Interviewer: One isoleucine on a helix of this Weeksellaceae thioredoxin is ringed by four aromatic side chains of the starting antibody Fv.

The target is: MDLLEKIQSDKFYLIDFYAAWCAPCKMQVEILDDLQTKLPNHVEIIKIDVDLDKLNTIQFDAMYQVQGVPTLMLFHQGKLLWKHYGVKFGDDLLTIINQHVNN

The starting binder is: VH: EVQLLESGGGLVQPGGSLRLSCAASGFTFSKYTMYWVRQAPGKGLEWVSSINPVDGDTYYADSVKGRFTISRDNSKNTLYLQMNSLRAEDTAVYYCARRDYSPSSLEADYWGQGTLVTVSS VL: DIQMTQSPSSLSASVGDRVTITCRASQSVSFYLNWYQQKPGKAPKLLIYAADILDSGVPSRFSGSGSGTDFTLTISSLQPEDFATYYCQQFKYYPHTFGQGTKLEIK

The two are predicted to dock like this:
């Protein structure tokens, strides 16, 4: 999957860059799984294993700075709307997403 | 087809200035990190400078900090290297390069043919 | 700054030989490591990127391996056109340093 091409669409994409060895990343994945049931259909969550998907990781690191794991990025129509390094908890994350989606 | 063409090299005296250009075509120039790499005659490769496409941040080798300035003009698809206070050790072939590590890219890296800068009295 | 040390600095080999060139980083660069081939009078050509991915059009006799600090470029059966100088480069941290090069010569 070419992630840069995918995020050009009219959907909102919340991307989680994670690694299997990263303990905080496991918490973030659980938060995202719960969050997915609360999001509108035009918001898609994408999870990128930085060790298995090296090319998308390198490209996004070069363009937007994947500062470490976990890193979350929210995109719409190819534009970076919001980025966070570290765990972001569900209530805050839902608020941030809804602000961008509903505007 | 991706093409990078360097120009502006030549003979210059120590302490002088020179501006290199790199004309790009065949790709969306504004989306990619651009690099300058140099090679002194008979020597290895040395990374000189990079410019980030998103935030415009610039990075320099210690050997050129304060003397060289990388810039880009996205409307002209052109990368620049302004070289001031030139020294004999700056004598090298200067290459312009682009990186694209996207999964859909057939070629992750492109280099120009280089332009020679000679710093001599 | 991250130092990149290549071994050997030069190497003589015959067509058909298996050749291994190593590159060691002074600190971890994860998989952010490229291998380049350069022939006299020509621009460098990318062979391997992200430690182990062949660039388009590069023959399958070339392979890369490693992560962290220790990296290897292997040519499984040397061909006449493979006599060149090889460079590694890390691109995890600025400055994006090159190794000093390995010159591969015909025996």

What holds them together?

Designer: Every structure and binding effect here is predicted, not measured. Numbering is sequential along each chain, and residues without VH or VL are the target's. That isoleucine, Ile58, meets VH Tyr101, VL Phe31, VL Tyr32 and VL Phe91. Salt bridges to Lys54 and Asp61 flank it.

Interviewer: Does VH R99F + VL Y32V weaken or strengthen the grip?

Designer: It strengthens the predicted grip, and both edits carry forward. In CDR-H3, VH Arg99 has no steady contact, and phenylalanine only grazes Gln59. In CDR-L1, valine still meets Ile58 and Asp61 but loses tyrosine's hydrogen bond to Asp61. CDR-H1 gains contacts with Leu4 and Glu5 while CDR-H2 loses some. Neither edit can take sole credit.

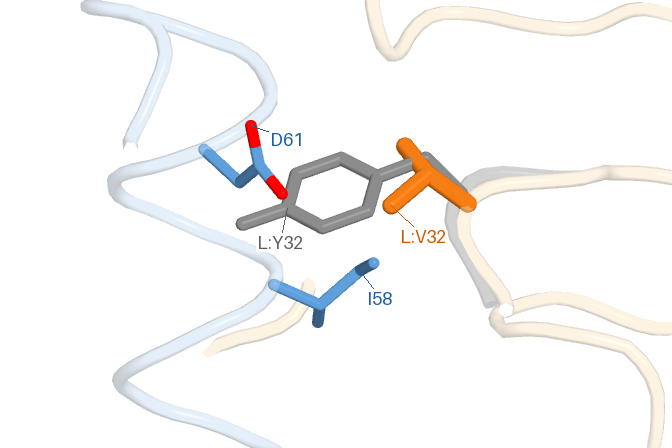
VL Y32V by Ile58 and Asp61, with the old binder overlaid on the new pose, old side chain gray, new orange and target residues blue. In every panel, a dashed line is a polar contact in that particular model; some don't hold up in repeat predictions, and the text doesn't count them.

Interviewer: Would VL V29I + VL F31Y tighten or loosen the grip?

Designer: Neither, in the prediction, so the mutant is set aside. Within CDR-L1, position 29 makes no steady contact either way. VL Tyr31 keeps the packing against Lys54 and Ile58 and adds a hydrogen bond to Val50's backbone, without evident benefit.

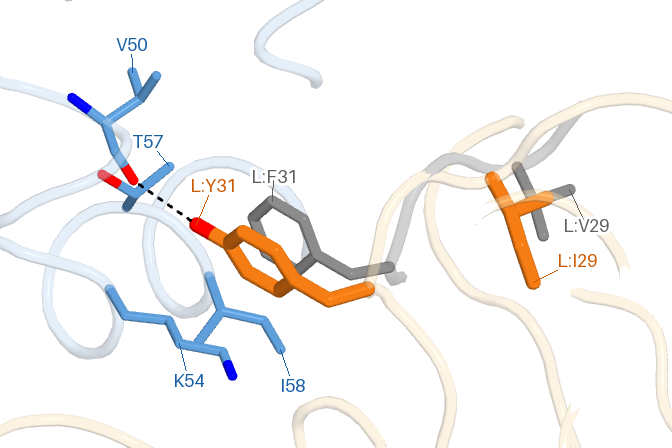
VL F31Y + VL V29I with Val50, Lys54, Thr57 and Ile58.

Interviewer: Suppose VL I53K + VL K92I were introduced. What happens?

Designer: Predicted binding weakens sharply, with no reliable pose. Beforehand, VL Ile53 in CDR-L2 brushes Lys54 and Leu55, while VL Lys92 in CDR-L3 pairs with Asp61 and hydrogen-bonds to Val66's backbone. Isoleucine cannot make those bonds, and the new lysine may repel Lys54.

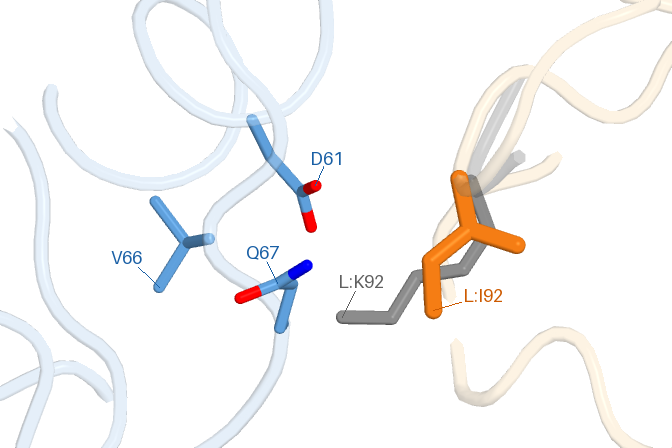
VL K92I overlaid on the earlier pose, with Asp61, Val66 and Gln67.

Interviewer: What does VH D55K + VH Y101I do to the strength of the complex?

Designer: It greatly weakens the modelled complex and leaves its arrangement uncertain. VH Asp55 in CDR-H2 forms a salt bridge with Lys79, which lysine would probably repel. VH Tyr101 in CDR-H3 covers Ile58, Gln59 and Ala62, a surface isoleucine may be too small to span.

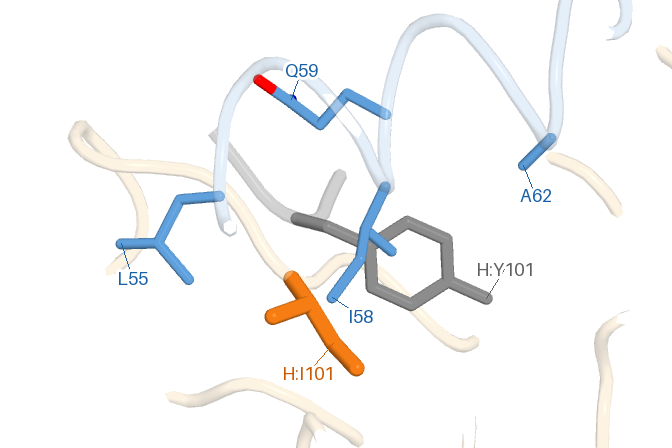
VH Y101I with Leu55, Ile58, Gln59 and Ala62.

Interviewer: Is the VH Y32K + VL Y94R mutant a stronger binder?

Designer: No, it is predicted to be far weaker, without a dependable pose. VH Tyr32 in CDR-H1 rests on Leu4, and VL Tyr94 in CDR-L3 on Gln65. Flexible, charged chains may substitute poorly for those rings.

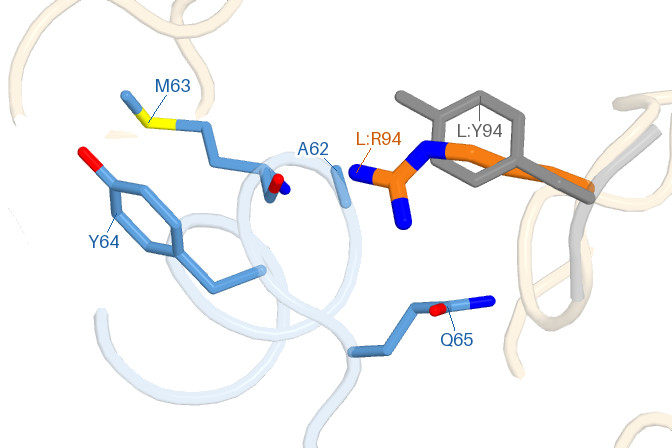
VL Y94R overlaid on the earlier pose, with Ala62, Met63, Tyr64 and Gln65.

Interviewer: Does VH T33L + VL F31Y + VL V32Y weaken or strengthen the grip?

Designer: It strengthens the computed grip, giving the best design so far. Both tyrosines lie against Ile58 and offer a hydroxyl: VL Tyr31 bonds to Val50's backbone, and VL Tyr32 recovers the bond to Asp61. VH position 33 trades packing on Met63 for a light touch on Ala62. The pose shifts, restoring CDR-H2 contacts with Ala62, Met63 and Tyr64 while breaking VH Lys31's salt bridge to Glu5, so the gain belongs to the combination.

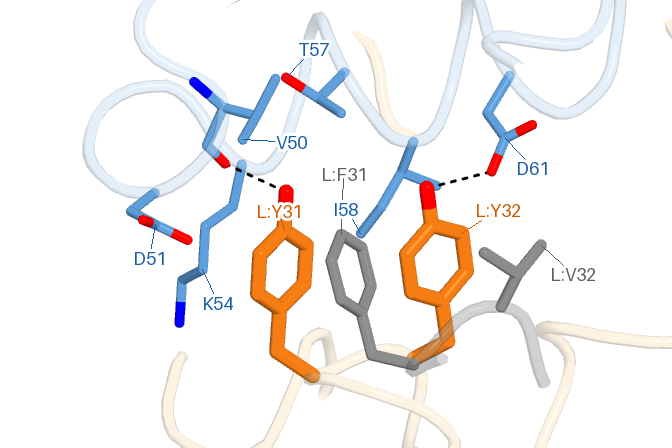
VL F31Y + VL V32Y with Val50, Lys54, Ile58 and Asp61.

Interviewer: Would VH D57N + VH L106K + VL D55N tighten or loosen the grip?

Designer: Neither is expected, and the edits are dropped. These CDR positions have no steady target contact before or after, which may explain why they tolerate changes of charge, although some packing elsewhere is lost.

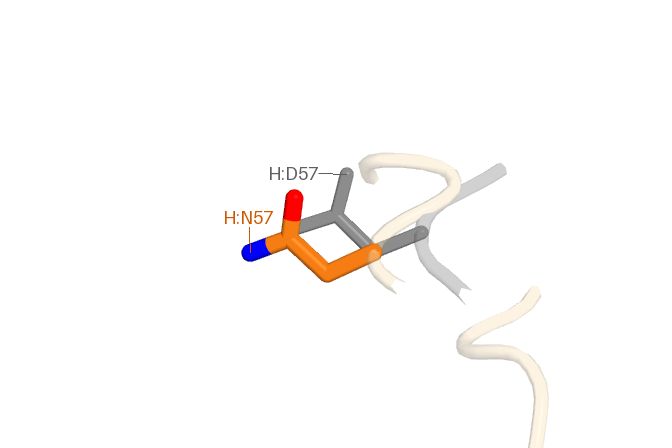
VH D57N, with no target residue close enough to draw.

Interviewer: Suppose VL Y31F + VL A50W were introduced. What happens to binding?

Designer: It is predicted to fall steeply, with no trustworthy pose. Phenylalanine lacks the hydroxyl that reaches Val50. VL Ala50 in CDR-L2 sits close enough for its backbone to bond with Lys54, so tryptophan may not fit.

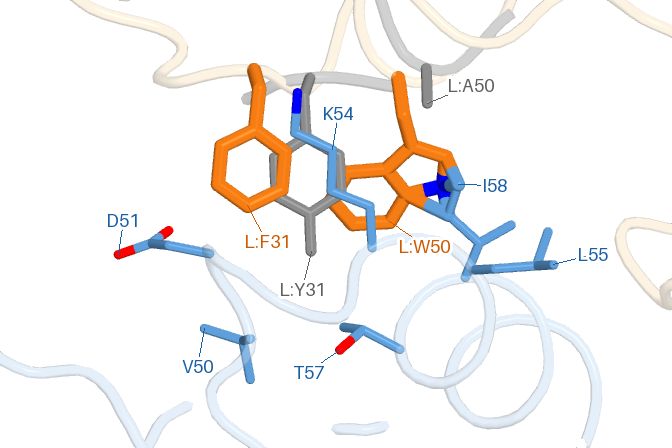
VL Y31F + VL A50W with Val50, Lys54, Leu55 and Ile58.

Interviewer: What does VH S102P + VL Y32W do to the complex?

Designer: It severely weakens predicted binding, and no clear pose emerges. VH Ser102 only skims Asp2, Leu4 and Gln59, but proline could distort CDR-H3. Tryptophan could crowd Ile58 and disrupt the hydrogen bond VL Tyr32 makes to Asp61.

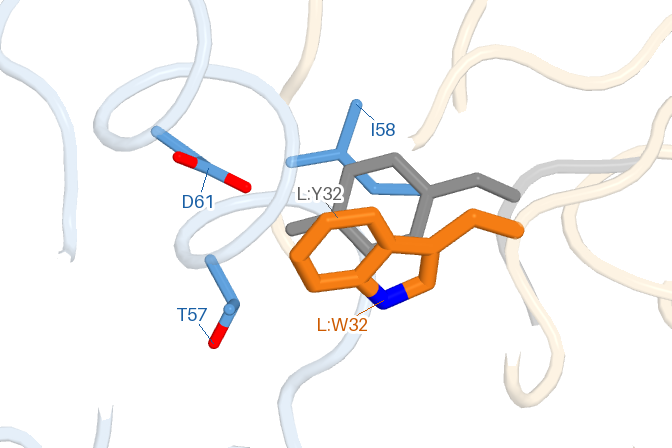
VL Y32W overlaid on the earlier pose, with Thr57, Ile58 and Asp61.

Interviewer: Is the VH Y32N + VH P53K mutant a stronger binder?

Designer: No, it is computed to be much weaker. Asparagine loses tyrosine's contact with Leu4. Lysine still meets Met63, but VH Asn52 loses its bond to that residue's backbone, and VH Phe99 leaves Ile58 and Ala62. Proline's rigidity may help hold CDR-H2 in shape.

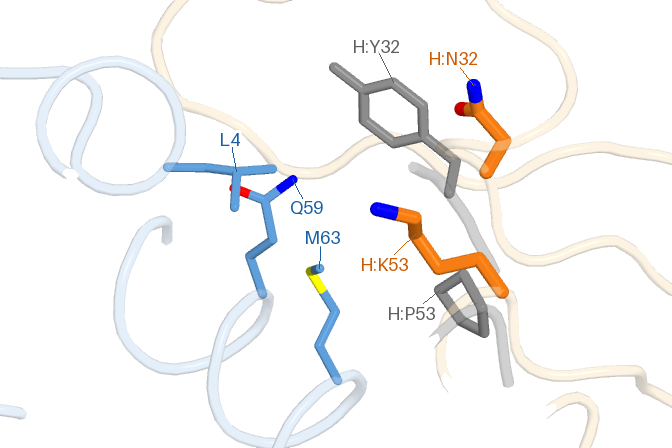
VH P53K + VH Y32N with Leu4, Gln59 and Met63.

Interviewer: Does VH V54F + VH P103F weaken or strengthen the grip?

Designer: It weakens the predicted grip greatly. VH Phe54 keeps valine's contact with Met63 but loses Tyr64. VH Phe103 keeps Leu55 and reaches Ile58, but gives up proline's contacts with Asp2 and Asn56. Compact side chains may fit these spots better.

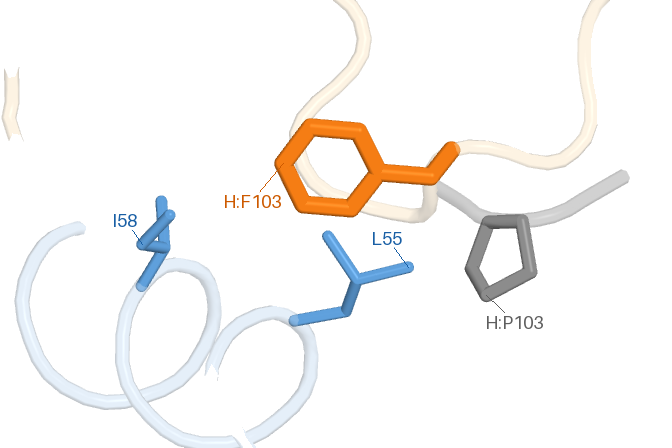
VH P103F with Leu55 and Ile58, the old binder overlaid on the new pose.

Interviewer: Would VH V54L + VH S102Y tighten or loosen it?

Designer: Loosen it greatly, in the model. Leucine retains Met63 and Tyr64, and tyrosine presses against Asp2, Leu4 and Gln59, which serine only skims. However, VH Ser104 loses its packing on Asp2 and its bond to Glu5. The added bulk may displace that neighbour.

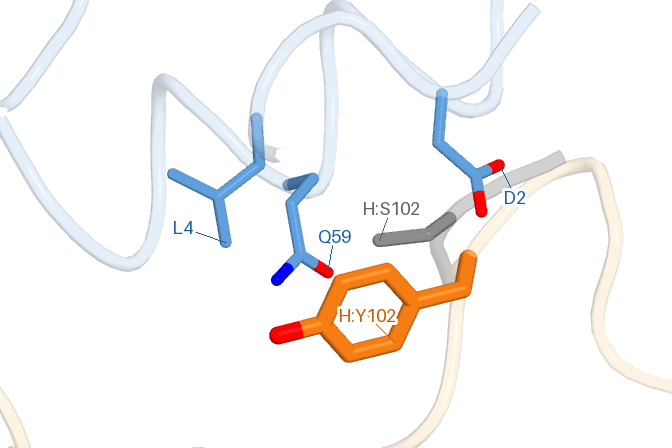
VH S102Y with Asp2, Leu4 and Gln59.

Interviewer: Suppose VH F99M + VH Y101L were introduced. What follows?

Designer: Much weaker predicted binding. Methionine loses phenylalanine's hold on Ile58 and Ala62. Leucine still meets Ile58, but the backbone bond to Gln59 disappears, as do bonds from VH Ser104 to Asp2 and Glu5. The rings may brace CDR-H3 against the helix.

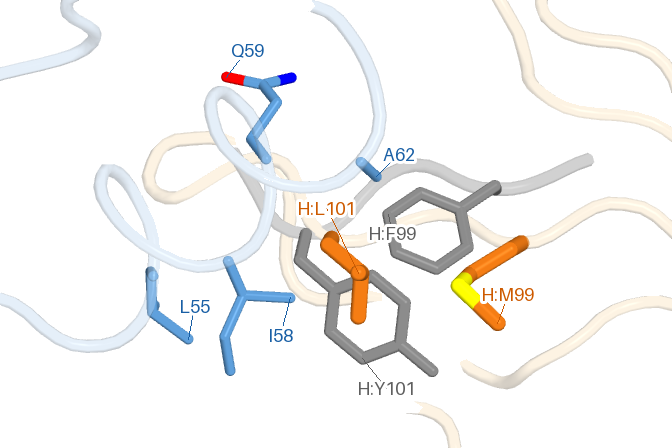
VH Y101L + VH F99M with Leu55, Ile58, Gln59 and Ala62.

Interviewer: What does VH P103G + VL K92D do to the strength of the complex?

Designer: It is expected to drop sharply, and the pose is unresolved. Glycine removes the ring resting on Asp2, Leu55 and Asn56 and probably slackens the loop. Aspartate replaces Asp61's salt-bridge partner with a like charge, inviting repulsion.

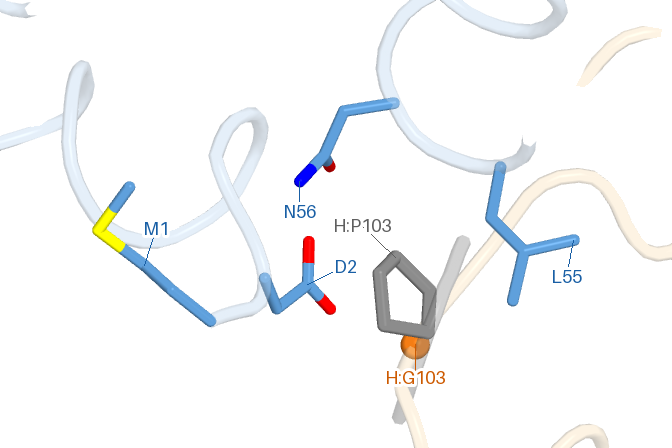
VH P103G with Met1, Asp2, Leu55 and Asn56.

Interviewer: Is the VH Y101T + VH P103V + VL K92Y mutant a stronger binder?

Designer: No, far weaker by prediction. Threonine bonds to Gln59 and Leu55's backbone but leaves Ile58. Valine keeps only Leu55, the salt bridge to Asp61 goes, and VH Ser104 loses bonds to Asp2 and Glu5. The new hydrogen bonds apparently cannot compensate.

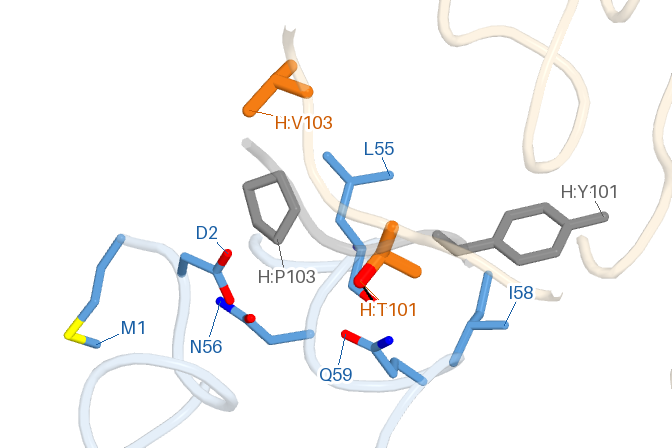
VH Y101T + VH P103V with Asp2, Leu55, Asn56, Ile58 and Gln59.

Interviewer: Does VL V29I + VL L33F weaken or strengthen the grip?

Designer: It strengthens the modelled grip, and both edits are kept. Neither position steadily touches the target before or after, so contacts don't explain the gain. The larger side chains might support CDR-L1 from behind.

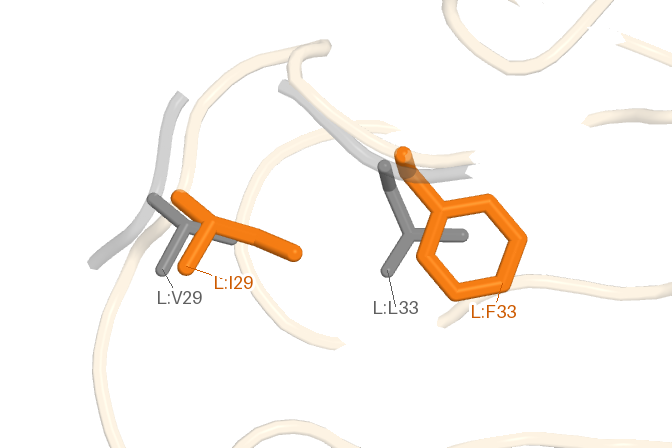
VL V29I + VL L33F, with no target residue close enough to draw.

Interviewer: Would VL Y32F + VL F91V tighten or loosen it?

Designer: Loosen it greatly, by prediction. VL Phe32 lies against Thr57, Ile58 and Asp61 but lacks the hydroxyl that bonds to Asp61. VL Val91 merely grazes Ile58, where phenylalanine packs. An earlier mutant improves despite losing that hydroxyl, which casts suspicion on VL F91V, though neither edit is isolated.

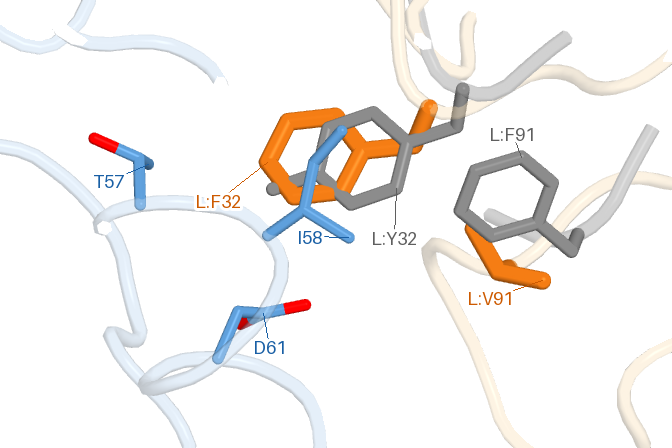
VL Y32F + VL F91V with Thr57, Ile58 and Asp61.

Interviewer: Which design is best overall?

Designer: The one carrying VH T33L + VH R99F + VL V29I + VL F31Y + VL L33F. It is predicted to bind far better than the start, with a confidently modelled interface.

Its sequence is: VH: EVQLLESGGGLVQPGGSLRLSCAASGFTFSKYLMYWVRQAPGKGLEWVSSINPVDGDTYYADSVKGRFTISRDNSKNTLYLQMNSLRAEDTAVYYCARFDYSPSSLEADYWGQGTLVTVSS VL: DIQMTQSPSSLSASVGDRVTITCRASQSISYYFNWYQQKPGKAPKLLIYAADILDSGVPSRFSGSGSGTDFTLTISSLQPEDFATYYCQQFKYYPHTFGQGTKLEIK

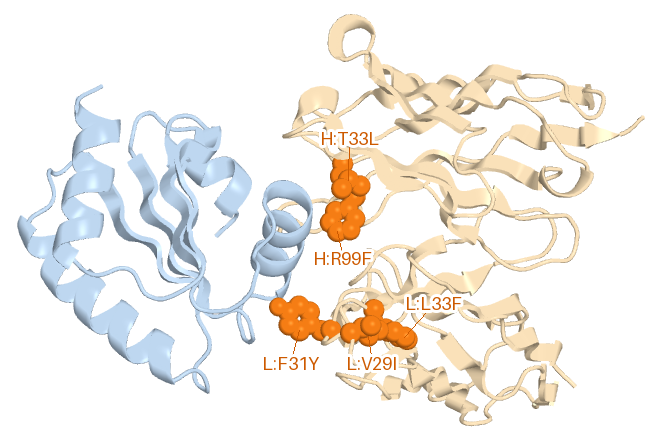
The final complex, target pale blue and binder pale orange, with side chains that differ from the start as orange spheres.

Interviewer: What does this target want from a binder?

Designer: The predictions favor aromatic rings around Ile58: VH Phe99, VH Tyr101, VL Tyr31, VL Tyr32 and VL Phe91, with the VL hydroxyls reaching Val50 and Asp61. They favor opposite charges beside that cluster, VL Asp52 for Lys54 and VL Lys92 for Asp61. Compact residues complete the site: VH Pro53 and VH Val54 at Met63, VH Pro103 at Leu55, and VH Ser104 bonding to Asp2 and Glu5.

Because the edits come in groups, single-position lessons are inferences. Still, the predictions argue against shrinking the rings at VH 99, VH 101 or VL 91, removing VL Lys92, replacing those prolines, or adding bulk at VL 50, VH 54 or VH 102.